Side-chain substitutions in a minibinder against a heavy-metal-associated domain protein

The target was a heavy-metal-associated domain-containing protein from Balneolaceae, of which the sequence used here may represent a single domain.

Target sequence: MGSIEVYKTDVEDRVTAKSIVDTIRQSLPNCNPSFDLEDCDKVLRVESLNDEINESKIRNILQDYGYHMENLP

The starting design was a minibinder of 78 residues: NMILDMLRRRIAEARNSEEFMELLMLFAKLRKLIPPENREEYEELHREARDRGQAHLREEMAQQQQQQAAGGGGAQQQ

Modelled complex:
């Protein structure tokens, strides 16, 4: 079955969020990432069909943009 | 300071939200190469790129909505 992970980030703007989504899709083509910036938690949701989510690679992508990512409980 | 000069040129050349999204990707790739004395200017350029990219995206979404509301222009033929 597929996987869903949700992360808290400090990404604030839509254009940065879309740029990060494009980068994740290029690096992890089986993942479907999306940001929810309406909440104060600024959540990144990643869905992957039939694959484990490569959290380390996603965290590295955000770090290159200057942003942090942490797991939500 | 050649990295900052190149980024400045790219900001001036970018014309739509997609080009700014690609430019933000370039900012990310180069972030580790910015020396401490240039970090303040890098962050200013980064903020400018984000702000202009957001403005373009907002305008493009408004244009898309306006075009959909116009119904595709079929009433022109009579």
């Amino acid at each position: 079955m597929g996987s869903i992970e949700v992360y808290k980030t400090d990404v604030e703007d839509r254009v940065t969020a879309k740029s990060i989504v494009d980068t994740i899709r290029q690096s992890l083509p089986n993942c479907n990432p999306s940001f929810d910036l309406e909440d104060c938690d600024k959540v990144l949701r990643v869905e992957s069909l039939n694959d484990e989510i490569n959290e380390s690679k996603i965290r590295n992508i955000l770090q290159d943009y200057g942003y942090h990512m942490e797991n939500l409980p | 300071n050649m990295i900052l000069d190149m980024l400045r040129r790219r900001i001036a050349e970018a014309r739509n939200s997609e080009e700014f999204m690609e430019l933000l990707m370039l900012f990310a790739k180069l972030r580790k190469l910015i020396p401490p004395e240039n970090r303040e200017e890098y962050e200013e350029l980064h903020r400018e790129a984000r702000d202009r990219g957001q403005a373009h995206l907002r305008e493009e979404m408004a244009q898309q909505q306006q075009q959909q509301a116009a119904g595709g222009g079929g009433a022109q033929q009579q």

The site comprised two stretches of the target: loop residue D13 with the helix carrying R14, V15, T16, K18 and S19, and a helix end and loop running from Q63 to Y67. In the starting complex, helix 2 of the binder laid M21 and L24 against the first stretch and A28, R31 and K32 against the second, while R50 and Q54 of helix 3 met target D13.

All structures and binding outcomes described here were predicted computationally rather than measured. Each step altered the parent sequence, meaning the best design up to that point, and was judged against it.

1. L24K, in helix 2, was computed to be unfavorable. The leucine had rested against target V15 and T16, whereas the lysine variant could not be placed reliably on the target. A charged side chain probably suited this largely nonpolar contact poorly, and L24 was retained.

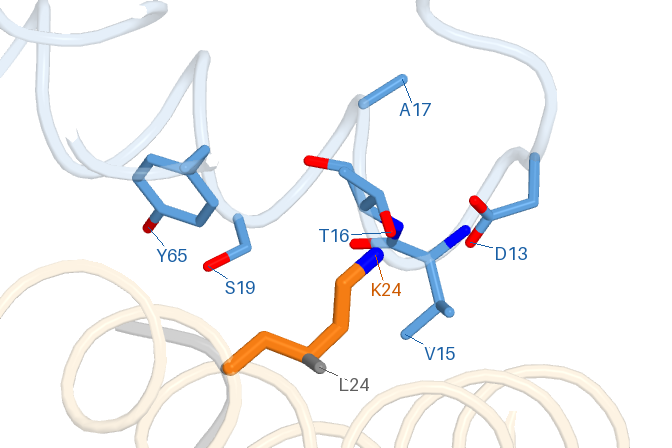
L24K overlaid on the parent pose near target V15 and T16, with the old side chain in gray, the new one in orange and target residues in blue. Dashes in these pictures mark polar contacts in a single prediction; the text goes by what most predictions agree on, which may be fewer bonds.

2. R50S and L57I, made together in helix 3, were expected to reduce affinity. R50 had lain against target D13, and L57 had grazed target R14 and K18. The variant had no dependable binding mode and was dropped. Losing a positive charge beside D13 may have mattered, but neither substitution was tested alone.

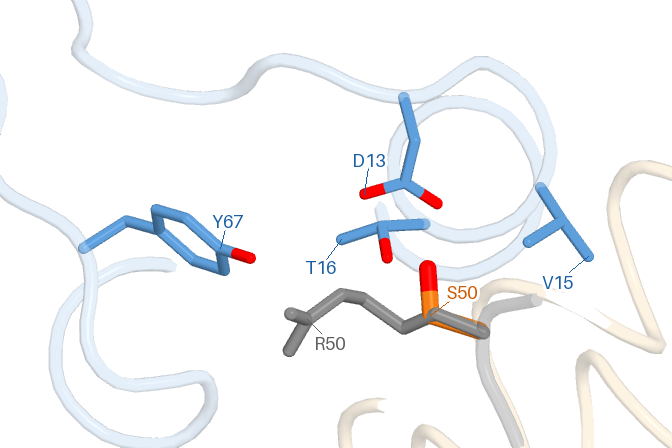
R50S overlaid on the parent pose near target D13, V15, T16 and Y67.

3. The helix 3 pair D51A and Q54N was computed to be strongly favorable. Q54 had contacted target D13 and V15 and hydrogen-bonded to the R14 backbone. N54 kept these interactions and added hydrogen bonds to D13 and the V15 backbone, suggesting that the shorter amide fitted better. Position 51 made no consistent target contact before or after, although a contribution from D51A could not be excluded. Both substitutions entered the parent sequence.

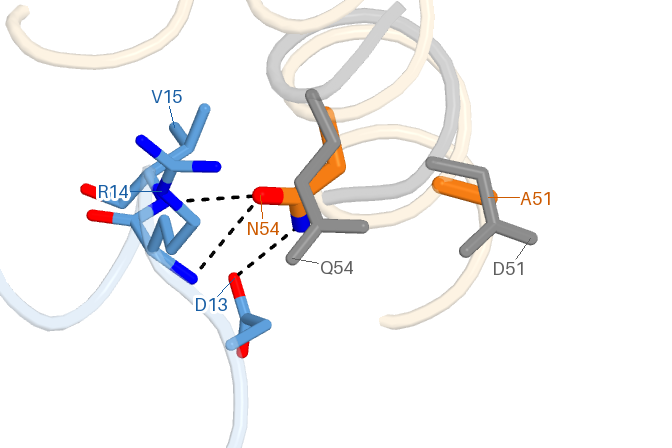
Q54N and D51A, shown with target D13, R14 and V15.

4. A large reduction in affinity was expected from R31T, in helix 2. In the current parent, the arginine leaned on target D64; with threonine, no convincing complex emerged. A short, neutral, branched residue presumably could not replace a long cationic one beside this acidic position, and R31 stayed.

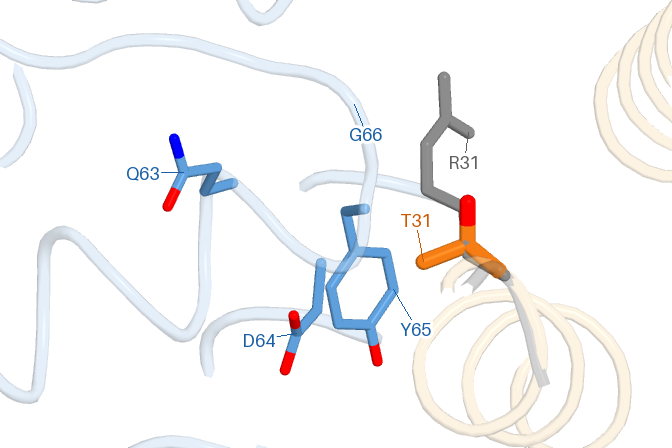
R31T overlaid on the parent pose beside target Q63 to G66.

5. M25G, in helix 2, was expected to enhance affinity. Glycine preserved the hydrogen bond from the binder backbone to target S19 but gave up the methionine's contact with target Q26. Binder R50 also lost its packing and salt bridge with target D13, and binder L57 its contact with target K18. These losses did not explain the gain, though less bulk may have let the helix settle more comfortably. G25 was carried forward.

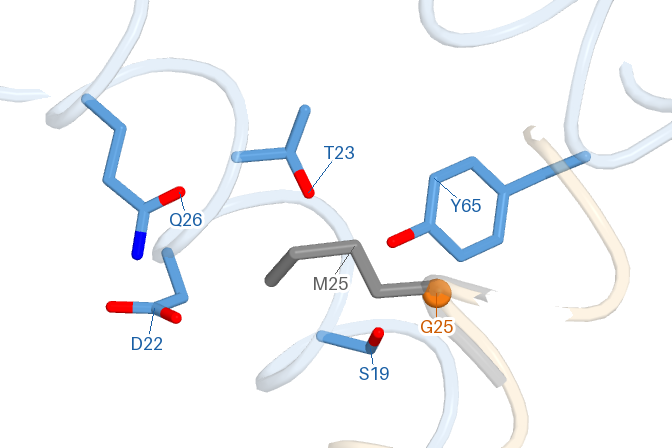
M25G, shown with target S19, D22, T23 and Q26.

6. A28G, one turn further along, was computed to be strongly unfavorable. The alanine had nestled against target D64 and Y65, and without its methyl group the binder's placement became uncertain. Lost packing, or a helix loosened by another glycine close to G25, could have been responsible. A28 was kept.

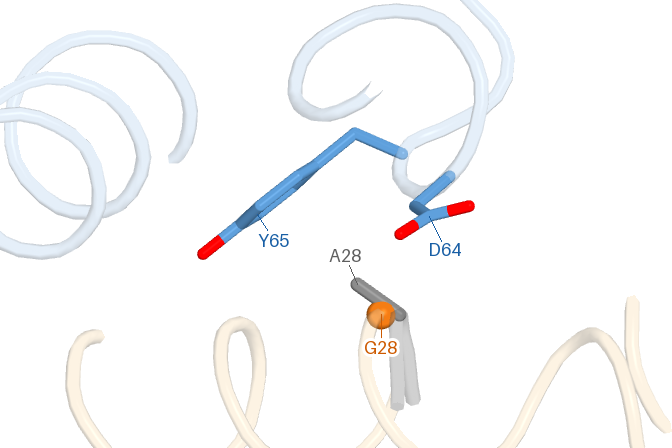
A28G, shown with target D64 and Y65.

7. The conservative substitution R31K was expected to reduce affinity. Where arginine had packed against target D64, lysine only brushed Q63, D64 and G66, although binder L57 regained contact with target K18. Positive charge alone therefore seemed insufficient, perhaps because the reach and breadth of the guanidinium group mattered. The parent sequence was unchanged.

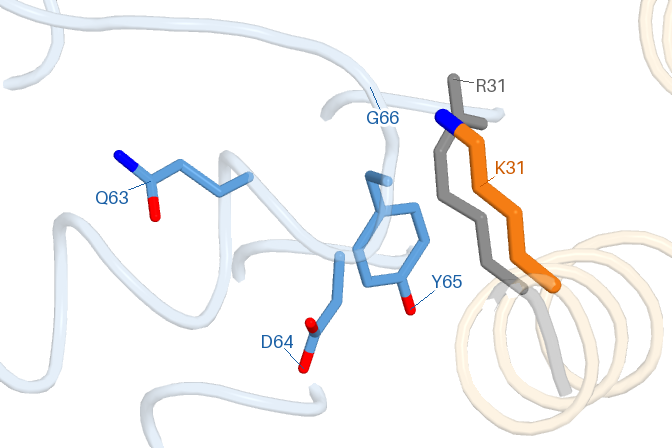
R31K, shown with target Q63, D64, Y65 and G66.

8. N54T was computed to be highly unfavorable. Threonine made only glancing contact with target D13 and V15 and reproduced none of the asparagine's hydrogen bonds, probably because its hydroxyl could not stand in for an amide that both donates and accepts. Binder R50 gained a hydrogen bond to target Y67, while binder L57 lost its packing against V15. N54 was retained.

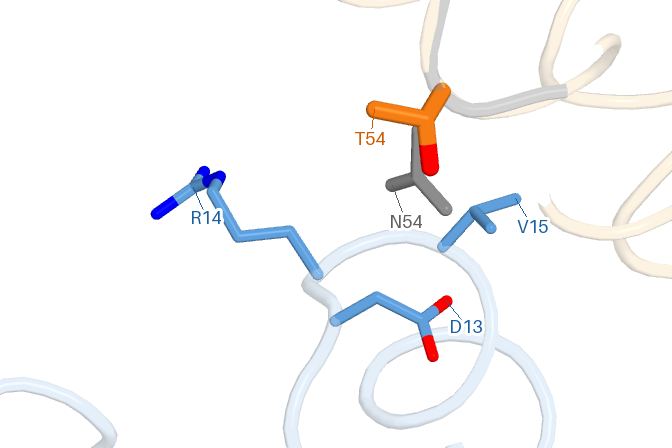
N54T, shown with target D13, R14 and V15.

9. Combining H46Y with N54D in helix 3 was expected to reduce affinity sharply. H46 had only skimmed target Y65, whereas N54 had been hydrogen-bonded to target D13 and the adjoining backbone. No reliable complex was obtained, and the pair was discarded. Repulsion between the new aspartate and D13 was plausible, but this step could not separate it from the effect of the larger tyrosine.

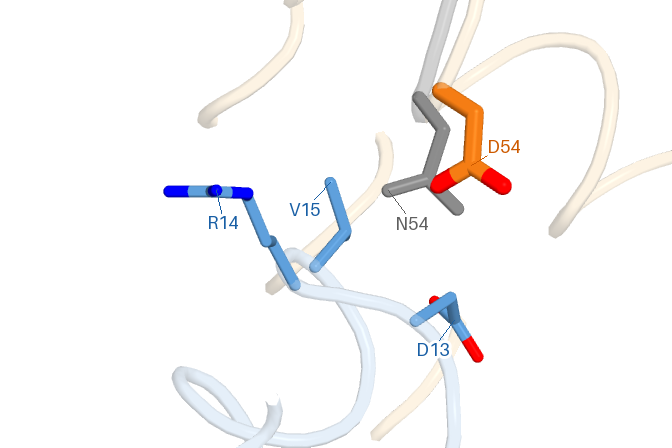
N54D overlaid on the parent pose near target D13, R14 and V15.

10. For N54F, the computed effect was strongly unfavorable. The variant found no well-defined position on the target and was set aside. A phenyl ring could not supply the hydrogen bonds that asparagine had made with target D13, R14 and V15, and it was probably too bulky for the space.

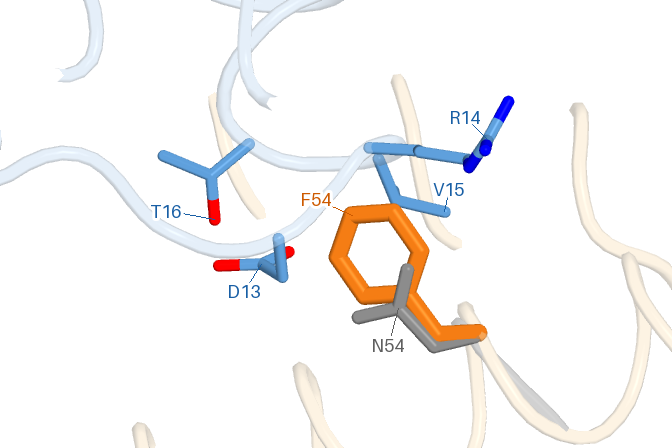
N54F overlaid on the parent pose beside target D13 to T16.

11. L24N was expected to reduce affinity greatly. Leucine's packing against target V15 and T16 gave way to a hydrogen bond with T16 and contacts with S19 and Y65. Binder R50 gained a hydrogen bond to target Y67, but binder G25 lost its backbone bond to S19. Together with L24K, this suggested that position 24 needed a hydrophobic surface more than new polar interactions, and leucine remained.

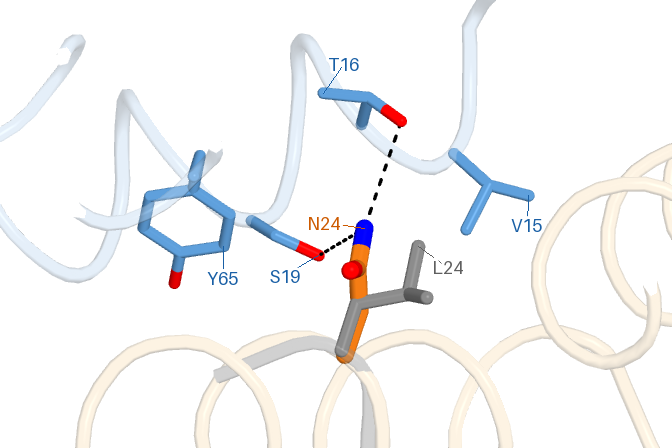
L24N, shown with target V15, T16, S19 and Y65.

12. F20M and R31D, both in helix 2, were jointly computed to be very unfavorable. F20 had made marginal contact with target V15, and R31 had rested on target D64. The variant could not be docked with confidence and was not kept. A carboxylate facing D64 was a likely liability, although the part played by F20M remained unresolved.

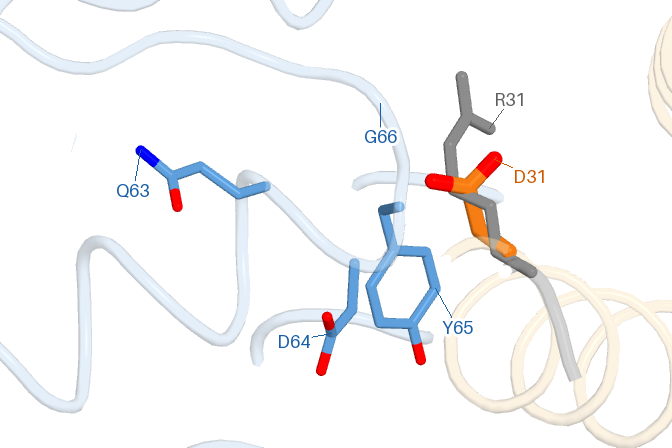
R31D overlaid on the parent pose beside target Q63 to G66.

13. A steep reduction in affinity was expected for G53P. The glycine, within helix 3, had scarcely reached target V15, and the proline variant had no settled binding mode. Proline lacks a backbone amide hydrogen and may have distorted the helix immediately before binder N54. G53 was left in place.

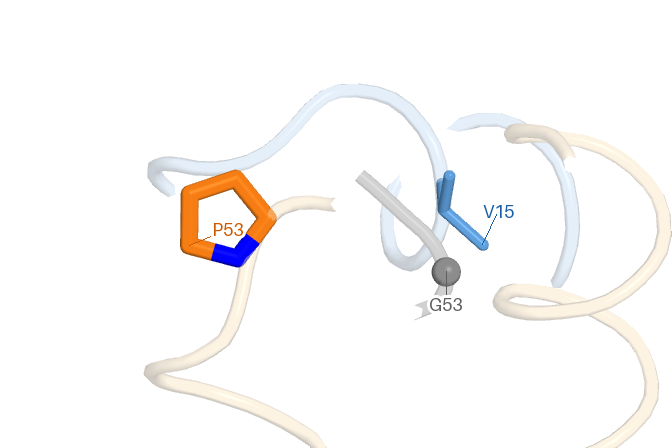
G53P overlaid on the parent pose near target V15.

14. N54D on its own was computed to be unfavorable. The asparagine's hydrogen bonds disappeared, and the aspartate sat close to the like charge of target D13, which probably repelled it. Binder G25 also lost its bond to target S19, while binder L57 picked up target K18. The penalty was smaller than in step 9, implying that H46Y had added a cost there. The parent kept N54.

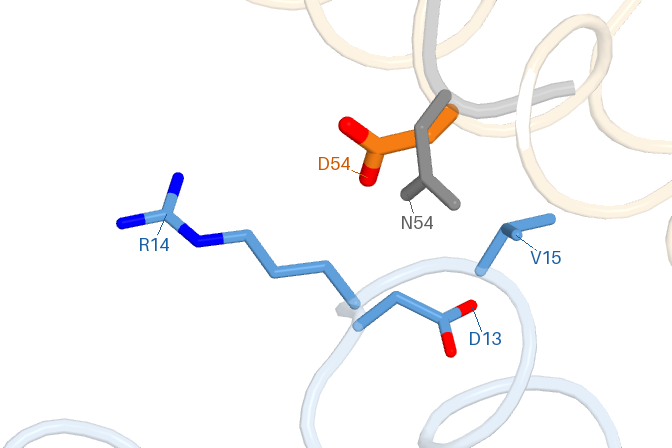
N54D, shown with target D13, R14 and V15.

15. F20V in helix 2 and R50K in helix 3 were together expected to reduce affinity substantially. Position 20 lost its faint contact with target V15. K50 hydrogen-bonded to target Y67, where arginine had lightly touched D13, T16 and Y67, and binder L57 no longer packed against V15. Poorer coverage of V15 may have outweighed the new bond, but neither substitution could be singled out, and neither was adopted.

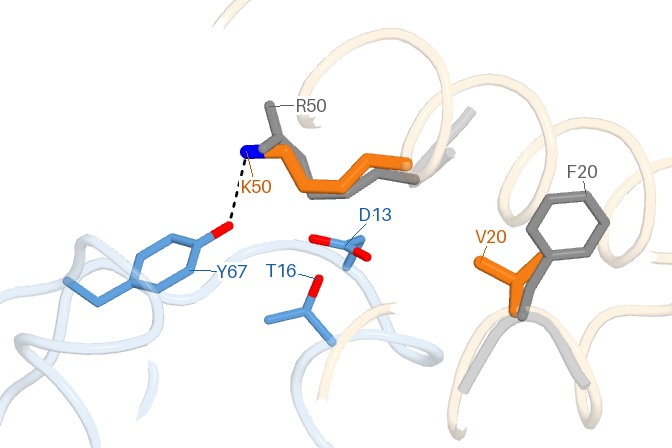
R50K and F20V, shown with target D13, T16 and Y67.

16. N54Y was computed to be strongly unfavorable. The binder adopted a different pose, in which the tyrosine lay against target I4, V6 and R45 and hydrogen-bonded to R45, in place of the asparagine's network at D13 to V15. As with phenylalanine, an aromatic ring apparently did not fit the original site, and the variant was rejected.

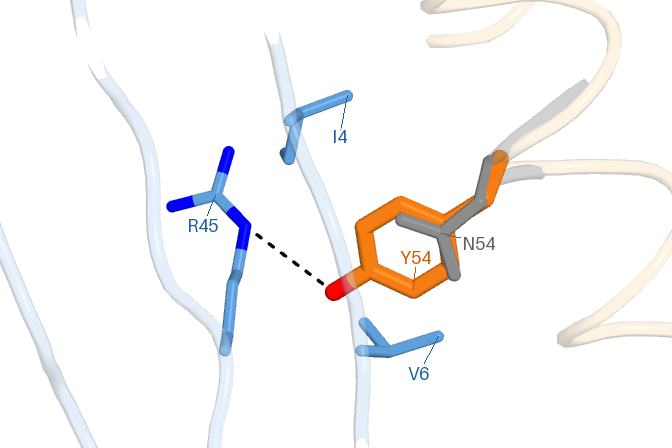
N54Y with target I4, V6 and R45, the parent binder overlaid on the variant's pose.

17. With M21D, in helix 2, affinity was expected to fall by a wide margin. Methionine had packed against target K18 and S19 while its backbone hydrogen-bonded to S19. The aspartate variant yielded no trustworthy complex and was dropped. Despite the nearby positive charge of K18, this position appeared to call for nonpolar packing.

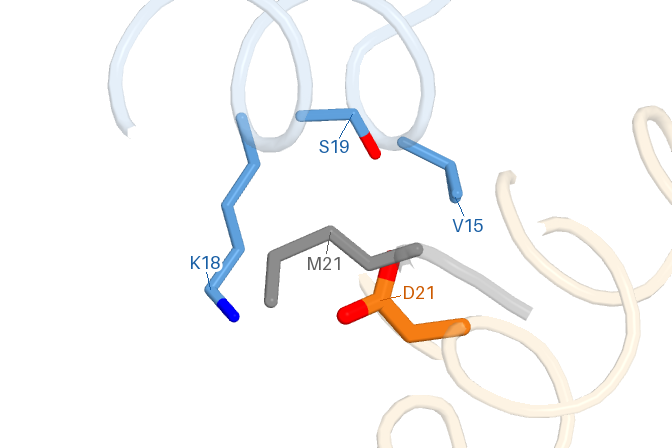
M21D overlaid on the parent pose near target V15, K18 and S19.

18. M21V, at the same position, was computed to be favorable. Valine maintained the contacts with target K18 and S19 and the backbone hydrogen bond, and it restored a contact with target V15 that methionine had made in the starting design. A compact, branched hydrophobic group probably fitted this surface more closely. V21 was carried forward.

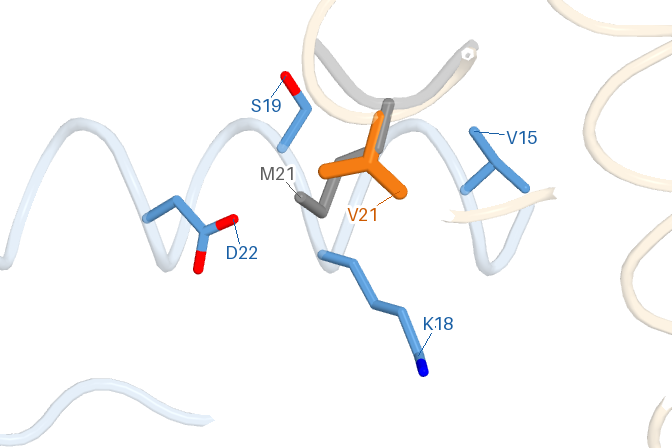
M21V, shown with target V15, K18, S19 and D22.

The best design overall combined M21V, M25G, D51A and Q54N. Its interface was modelled with confidence, and its predicted binding was far more favorable than that of the starting design.

Final sequence: NMILDMLRRRIAEARNSEEFVELLGLFAKLRKLIPPENREEYEELHREARARGNAHLREEMAQQQQQQAAGGGGAQQQ

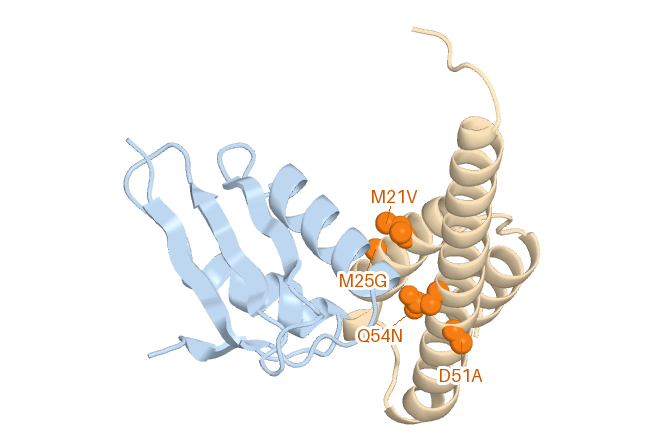
The final complex, with the target in pale blue, the binder in pale orange and the side chains that differ from the start as orange spheres.

Taken together, the predictions favored a binder that surrounded target V15 with nonpolar side chains, here V21, L24 and L57, and set a short neutral amide, N54, against target D13 and the backbone of R14 and V15. Along helix 2, they favored backbone hydrogen bonds from positions 21 and 25 to target S19, glycine over methionine at 25, alanine at 28 against target D64 and Y65, and arginine at 31 beside D64. They disfavored aspartate at binder position 21, polar or charged residues at 24, glycine at 28, shorter or acidic side chains at 31, proline at 53, and threonine, aspartate or aromatic rings at 54.